Researcher: The target is ribose 5-phosphate isomerase B from Eubacteriales: MKGFKKVAIGSDHAGFTYKARLLEHLRKAGYEVTDVGCDSEERCHYPLFAHRLCRLVQNGTCRYGILVCGTGIGMSMAANKHRGIRAAVCSDEYSTKMTREHNDANVLCLGARVVDYDTAERLTDIFLSTGYISGDHDTRVKMLGEIENCSFKDGE

The starting design is a 94-residue minibinder: GKPNKISLKEFQEMLERTEKAVKKVEALAKRKGYMPEYIELDVQRFYRNKEALEQYVKDIKNGEEKENDERIRYLYHDLKSLKEAFEVYLKRNQ

A model of the two together, with the target as the first chain:
């Protein structure tokens, strides 16, 4: 119900303008969007905003997160340090759909210097509307969790 | 491939099993006087999912909402992942 459409969004300074436009787009589409910052184009440190966003996803306040920086890569590195977070940098529709269907990604990372805004908007819509298909992919997602928890057993 | 359907009954059974695991986690934390932050976040997530599910089922029964296969499947998968995380934690700390 309401929690199903709860999305967190964040950016550093390089992603600020894209974040602001995405926020408006998503709210018009009926999402309840929590903006974790940053608040301007002044230089800021992306790990702070990745952390704030990931806490909301981890504790269930938001179902998904959207993070924007210059390339998306720094955001994805910071996000993936958080337990239970599966962040993917996506620059095309195919990878965006696949990371939802196959990897059960819960955070989308976008590069404002990599894709134009119309593409960023389209990737965001694909990400938020694409379901995880489960099946054989459950095993691989479980293995990611085992690696993260230091419980993965290679070749036993 | 197309995802398998999860019945509302199967989902409610998963919720019950996951809640049993949560209660064991809470009991363990009480005995040890400590719960790691990451487990606290998972427990918070469980209770939010439970509340959301209970409201969703009410809305379906009252005719205020239609059953949505993708929503049920998402919540079921999320609960299953939480249950597995709690079981790993319990195994390591007993």
């Amino acid at each position: 119900m309401k929690g199903f459409k709860k999305v967190a969004i964040g950016s550093d300074h390089a992603g600020f303008t894209y974040k602001a436009r995405l926020l408006e787009h998503l709210r018009k589409a009926g999402y309840e969007v929590t903006d974790v910052g940053c608040d301007s184009e002044e230089r800021c440190h992306y790990p702070l905003f990745a952390h704030r966003l990931c806490r909301l996803v981890q504790n269930g306040t938001c179902r998904y997160g959207i993070l924007v920086c210059g390339t998306g890569i720094g955001m994805s590195m910071a996000a993936n340090k958080h337990r239970g977070i599966r962040a993917a940098v996506c620059s095309d529709e195919y990878s965006t759909k696949m990371t939802r269907e196959h990897n059960d990604a819960n955070v989308l990372c976008l590069g404002a210097r990599v894709v134009d805004y119309d593409t960023a908007e389209r990737l965001t819509d694909i990400f938020l509307s694409t379901g995880y298909i489960s099946g054989d992919h459950d095993t691989r997602v479980k293995m990611l969790g085992e690696i993260e928890n230091c419980s993965f057993k290679d070749g036993e | 491939g197309k995802p398998n359907k999860i019945s509302l009954k199967e989902f409610q059974e998963m919720l019950e099993r996951t809640e049993k695991a949560v209660k064991k986690v809470e009991a363990l934390a009480k005995r040890k006087g400590y719960m790691p932050e990451y487990i606290e976040l998972d427990v918070q997530r469980f209770y939010r999912n439970k509340e959301a599910l209970e409201q969703y089922v009410k809305d379906i029964k009252n005719g205020e909402e239609k059953e949505n296969d993708e929503r049920i499947r998402y919540l079921y998968h999320d609960l299953k992942s939480l249950k597995e995380a709690f079981e790993v934690y319990l195994k390591r700390n007993q």

What is the site like?

Modeller: It spans helices, loops and a little strand, mixing charged and nonpolar side chains. All structures and binding effects here are inferred by computation, not observed.

Researcher: How would you categorise alanine in place of Arg92, in the binder's third helix?

Modeller: Affinity-reducing, by prediction, so the start remains the parent, the best design so far. Neither version has a reliable placement on the target, so contacts cannot explain why.

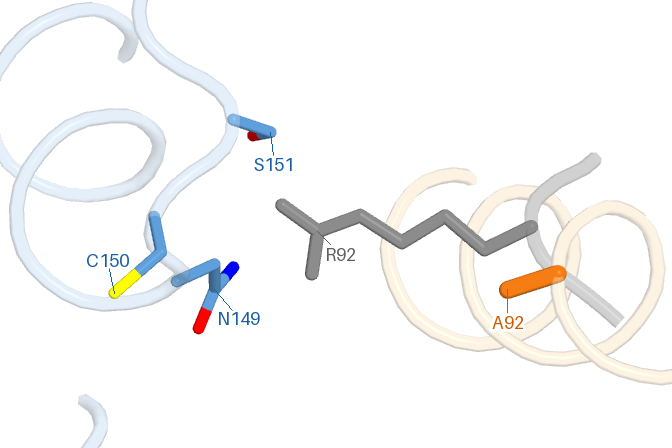
Alanine (orange) in place of Arg92 (gray), with target Asn149, Cys150 and Ser151 in blue. The close-ups each come from a single predicted structure, whose polar contacts are dashed; some don't hold up in repeat predictions, and the text doesn't count them.

Researcher: How would glutamate in place of Arg71, in the same helix, change the interaction?

Modeller: It is predicted to strengthen it, and this variant becomes the parent. The binder now has a defined position, with Glu71 against target Met1 and salt-bridged to target Arg63, which may have repelled the original arginine.

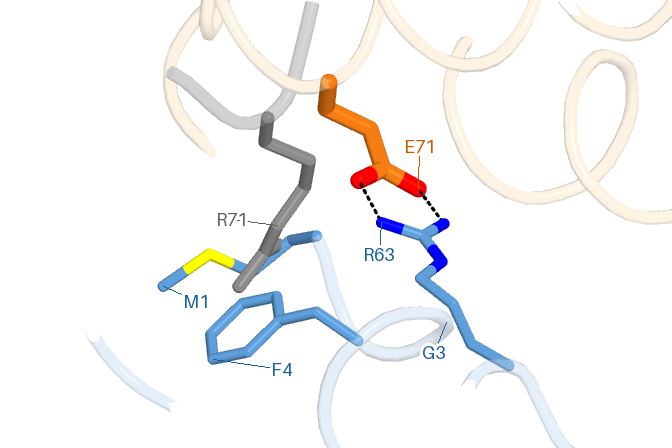
Glutamate in place of Arg71, with target Met1, Phe4 and Arg63.

Researcher: Third-helix Tyr74 rests against target Arg63. Is a variant with aspartate there worse at binding than the parent?

Modeller: No, it is predicted to be better, and is kept. Asp74 forms a salt bridge with target Arg100 and hydrogen bonds with target Arg63, Tyr64 and the Tyr132 backbone. A small acid probably suits this polar patch better than a bulky ring. Binder Arg73 also reaches that backbone, while Glu71 loses its salt bridge.

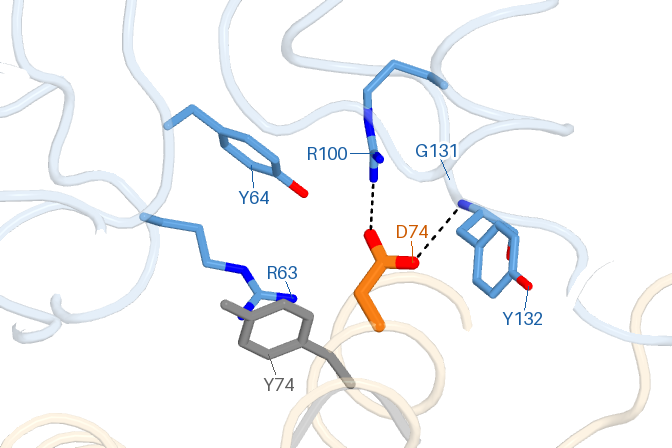
Aspartate in place of Tyr74, with target Arg63, Tyr64, Arg100 and Tyr132.

Researcher: Binder Glu71 now hydrogen-bonds to the backbone of target Met1. Should leucine in its place count as a gain-of-binding mutation?

Modeller: Yes, it gains predicted binding and carries forward. Leu71 lies against target Met1 and Phe4, and this nonpolar contact may outweigh binder Asp74 losing its bonds to target Arg63 and Tyr64.

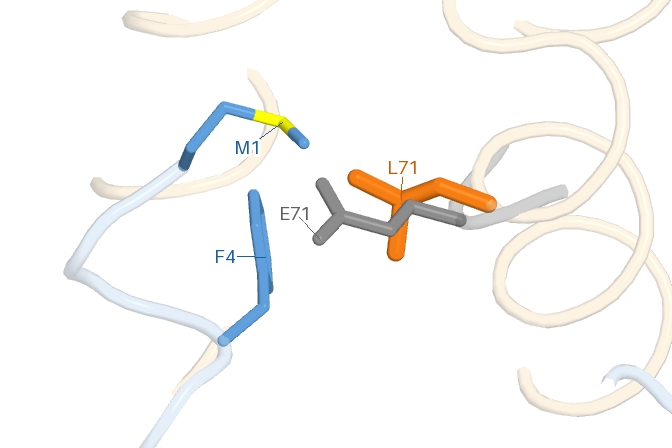
Leucine in place of Glu71, with target Met1 and Phe4.

Researcher: Gln55, in the binder's second helix, makes no lasting target contact. Would glutamate there strengthen the grip?

Modeller: No, modelled binding stays roughly where it was, and the parent stands. Glu55 finds no consistent partner either, which probably explains it.

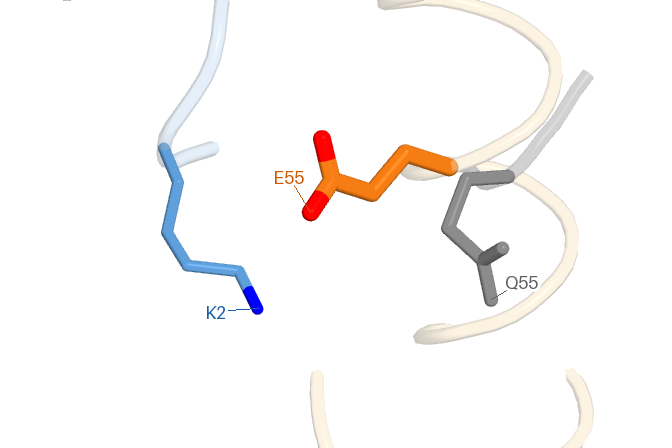
Glutamate in place of Gln55, with target Lys2.

Researcher: Third-helix Glu70 touches target Gly131 and hydrogen-bonds to its backbone. True or false: histidine in its place changes binding very little.

Modeller: True, in the predictions, so it is not adopted. His70 keeps the contact without the hydrogen bond, suggesting that bond adds little.

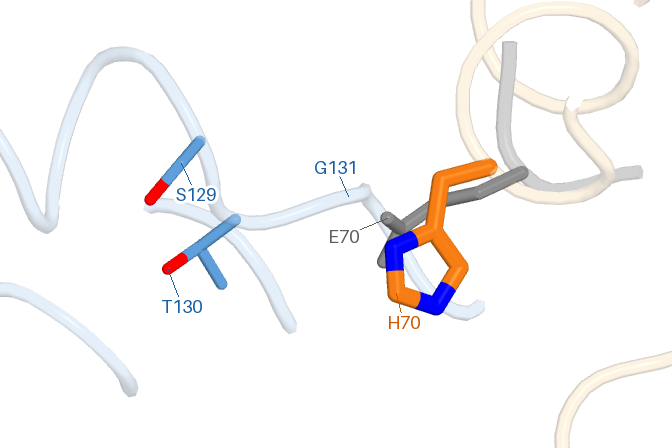
Histidine in place of Glu70, with target Ser129, Thr130 and Gly131.

Researcher: Take arginine in place of each of Asp42, Glu70 and Ser81. Second-helix Asp42 pairs with target Arg83, Glu70 meets target Gly131, and third-helix Ser81 has no regular partner. Which category fits?

Modeller: Affinity-enhancing, as computed, and all three are kept. Arg42 forms a salt bridge with target Glu148, and Arg70 lies along target Ser129 and Gly131. Arg81 touches target Val141 and pairs with target Asp138, which binder Lys80 now also engages. Reaching these acids plausibly helps, but no single mutation can take the credit.

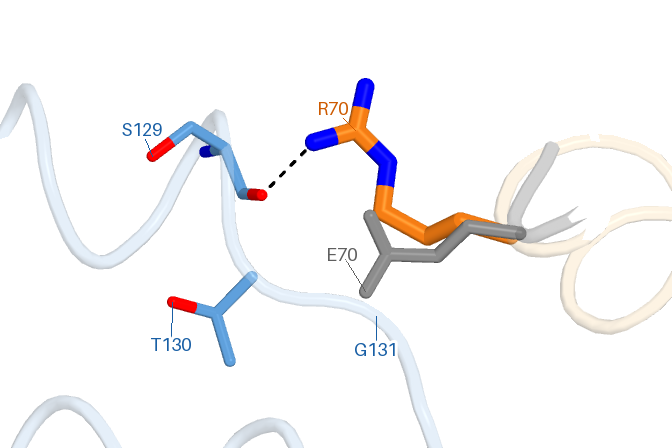
Arginine in place of Glu70, with target Ser129, Thr130 and Gly131.

Researcher: Binder Asp74 pairs with target Arg100 and bonds to the target's Tyr132 backbone, though it sits near the like charge of target Asp104. How would alanine there change the interaction?

Modeller: It is predicted to weaken it greatly, so Asp74 stays. The binder no longer has a dependable placement. Alanine offers neither charge nor side-chain hydrogen bonds, which suggests the aspartate is an anchor.

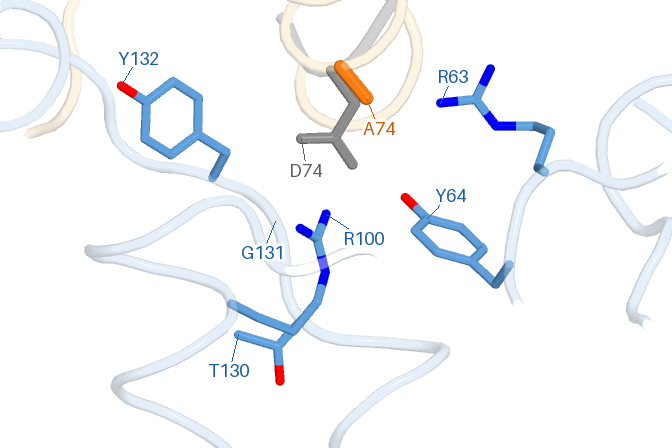
Alanine in place of Asp74, laid onto the earlier design's pose, with target Arg63, Tyr64, Arg100 and Tyr132.

Researcher: Glu65, in a binder loop, leans on target Met1. Is the variant with aspartate there worse than the parent?

Modeller: Yes, far worse in predicted binding, and it is dropped. Asp65 loses the contact, perhaps because it is shorter. Binder Leu71, Glu84 and Arg92 also let go of target Met1, Lys142 and Cys150, respectively. That hints at a wider shift, though the contacts do not fully explain so large a loss.

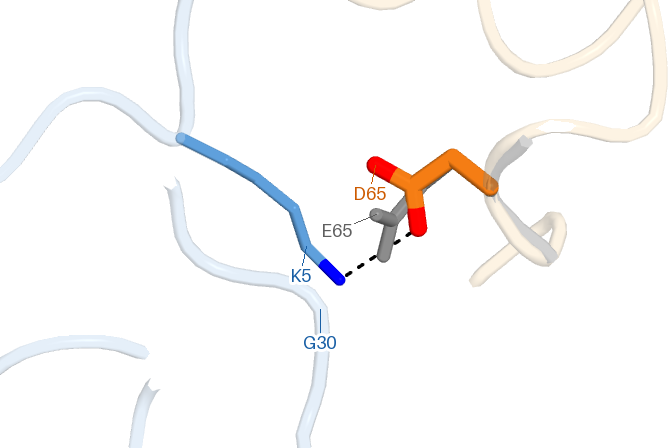
Aspartate in place of Glu65, the old binder laid onto the new pose, with target Lys5 and Gly30.

Researcher: Second-helix Ala52 sits against target Phe4. Should glutamate in its place be considered a gain of binding?

Modeller: No, the computed effect is neutral, and the parent is unchanged. Glu52 touches target Met1 and Lys2 and hydrogen-bonds to the target backbone at Lys2 and Gly3. However, binder positions 52, 53 and 56 all leave target Phe4, so gains and losses may cancel.

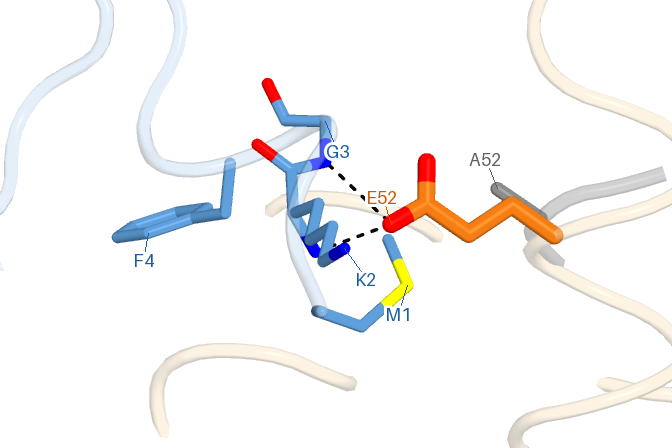
Glutamate in place of Ala52, with target Met1, Lys2, Gly3 and Phe4.

Researcher: Binder loop residue Pro3 touches target Ile133, and second-helix Arg48 hydrogen-bonds to target Asn59 and Thr61. Would valine in place of Pro3, with leucine in place of Arg48, tighten the grip?

Modeller: No, the modelled grip weakens, and neither is kept. Val3 still meets target Ile133, while Leu48 merely rests on target Gly60. Losing the arginine's hydrogen bonds is a plausible cause, though the two mutations are not separated.

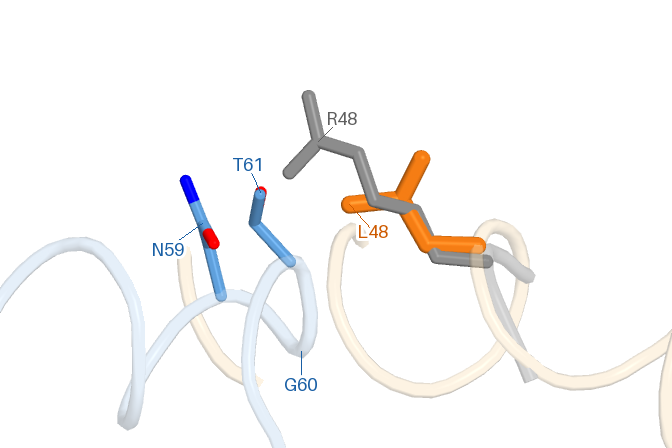
Leucine in place of Arg48, with target Asn59, Gly60 and Thr61.

Researcher: Binder Gln55 still lacks a stable partner. True or false: glutamate there changes the current parent's binding very little.

Modeller: True again, by prediction, so glutamine stays. Glu55 remains unengaged, and binder Leu41 loses contact with target Asn59 at little apparent cost.

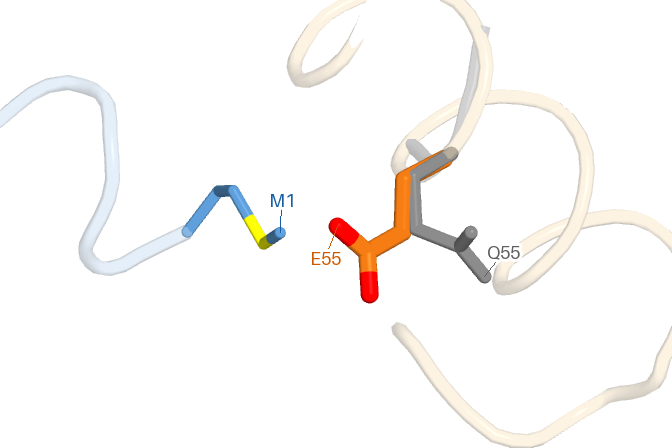
Glutamate in place of Gln55, with target Met1.

Researcher: Second-helix Tyr38 lies against target Arg83, Leu71 against target Met1 and Phe4, and third-helix Val88 grazes target Asn149 and Ser151. Categorise a variant with histidine in place of Tyr38, glutamate in place of Leu71 and threonine in place of Val88.

Modeller: Affinity-neutral, as modelled, and not adopted. His38 keeps the contact with target Arg83 and adds a hydrogen bond. Glu71 bonds to the target's Met1 backbone and touches its Phe4, while Thr88 makes no lasting contact. The changes may offset one another, or leucine's advantage may depend on its surroundings.

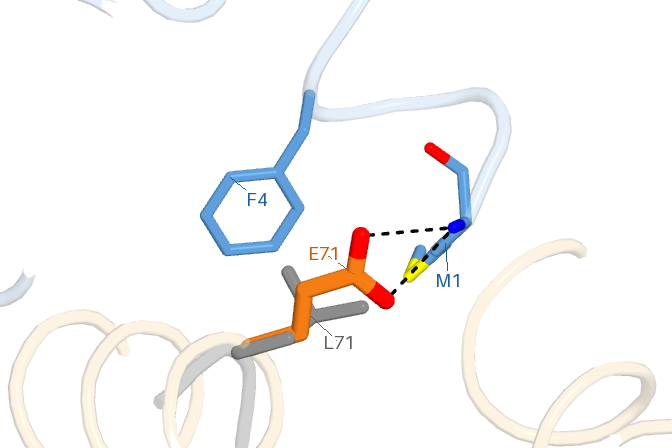
Glutamate in place of Leu71, with target Met1 and Phe4.

Researcher: Second-helix Gln44 touches target Asn59, third-helix Leu75 touches target Phe4, and Arg81 engages target Asp138 and Val141. How would histidine in place of Gln44, valine in place of Leu75 and glutamate in place of Arg81 change the interaction?

Modeller: They are expected to weaken it sharply, so the parent stands. His44 only brushes target Asn59, and Val75 still meets target Phe4, though binder Ala52 and Tyr56 no longer do. Glu81 trades target Asp138 for a salt bridge with target Arg86, but sits near target Asp104. Repulsion between acids and looser packing may both contribute, with no one mutation isolated.

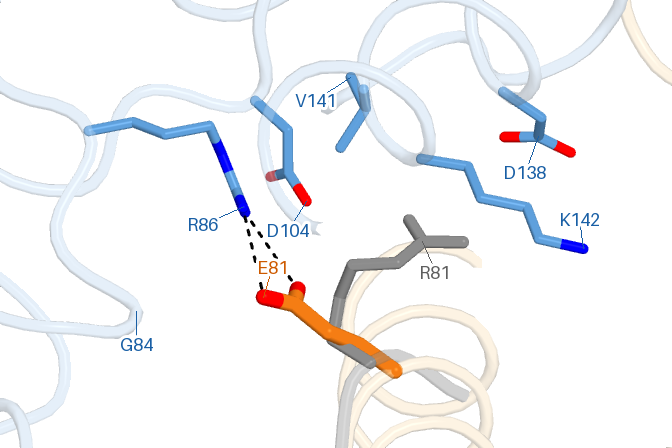
Glutamate in place of Arg81, with target Arg86, Asp104, Asp138 and Val141.

Researcher: Binder loop residue Asn4 has no consistent contact, and Ala52 still touches target Phe4. Is a variant with valine in place of Asn4 and glutamate in place of Ala52 worse than the parent?

Modeller: No, its predicted binding is better, and both are kept. Val4 makes a backbone-to-backbone hydrogen bond with target Ile133 and rests on target Ser134. Glu52 touches target Met1 and bonds to the target's Gly3 backbone, while binder Glu84 gains a salt bridge with target Lys142. Since Glu52 alone is neutral, valine probably makes the difference, alone or with it, perhaps by favoring an extended backbone.

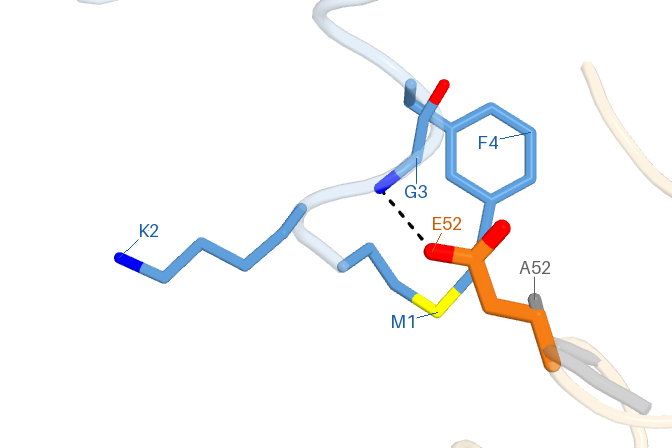
Glutamate in place of Ala52, with target Met1, Lys2, Gly3 and Phe4.

Researcher: Which design is best overall?

Modeller: That variant, which has a confidently modelled interface and far better predicted binding than the start. It carries Val4, Arg42, Glu52, Arg70, Leu71, Asp74 and Arg81: GKPVKISLKEFQEMLERTEKAVKKVEALAKRKGYMPEYIELRVQRFYRNKEELEQYVKDIKNGEEKENDRLIRDLYHDLKRLKEAFEVYLKRNQ

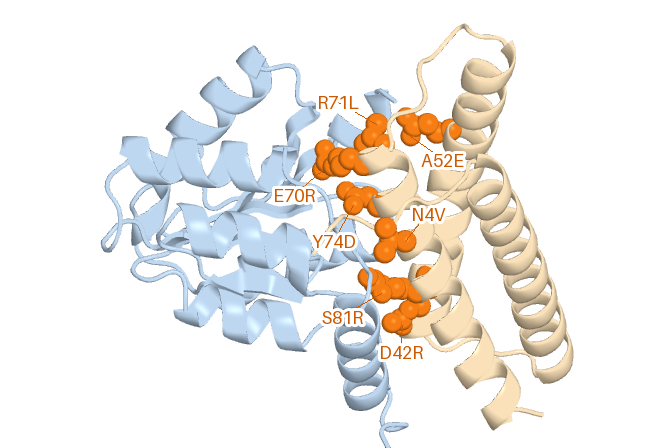
The final complex, with the target pale blue, the binder pale orange and side chains that differ from the start as orange spheres.

Researcher: What does this target want from a binder?

Modeller: The predictions most clearly favor a small acid at binder position 74, facing target Arg100 and the Tyr132 backbone. They favor leucines at 71 and 75 against target Met1 and Phe4, although glutamate at 71 can be tolerated. On evidence from combined mutations, they favor valine at 4 and arginines at 42 and 81 for the target's acids, and at 48 and 70 for its polar groups. They also favor keeping Glu65, and Arg92, which in the final model bonds to the target backbone at Asn149 and Cys150.

They argue against alanine at 74 or 92, arginine at 71 and aspartate at 65, and less certainly against leucine at 48 or an acid at 81.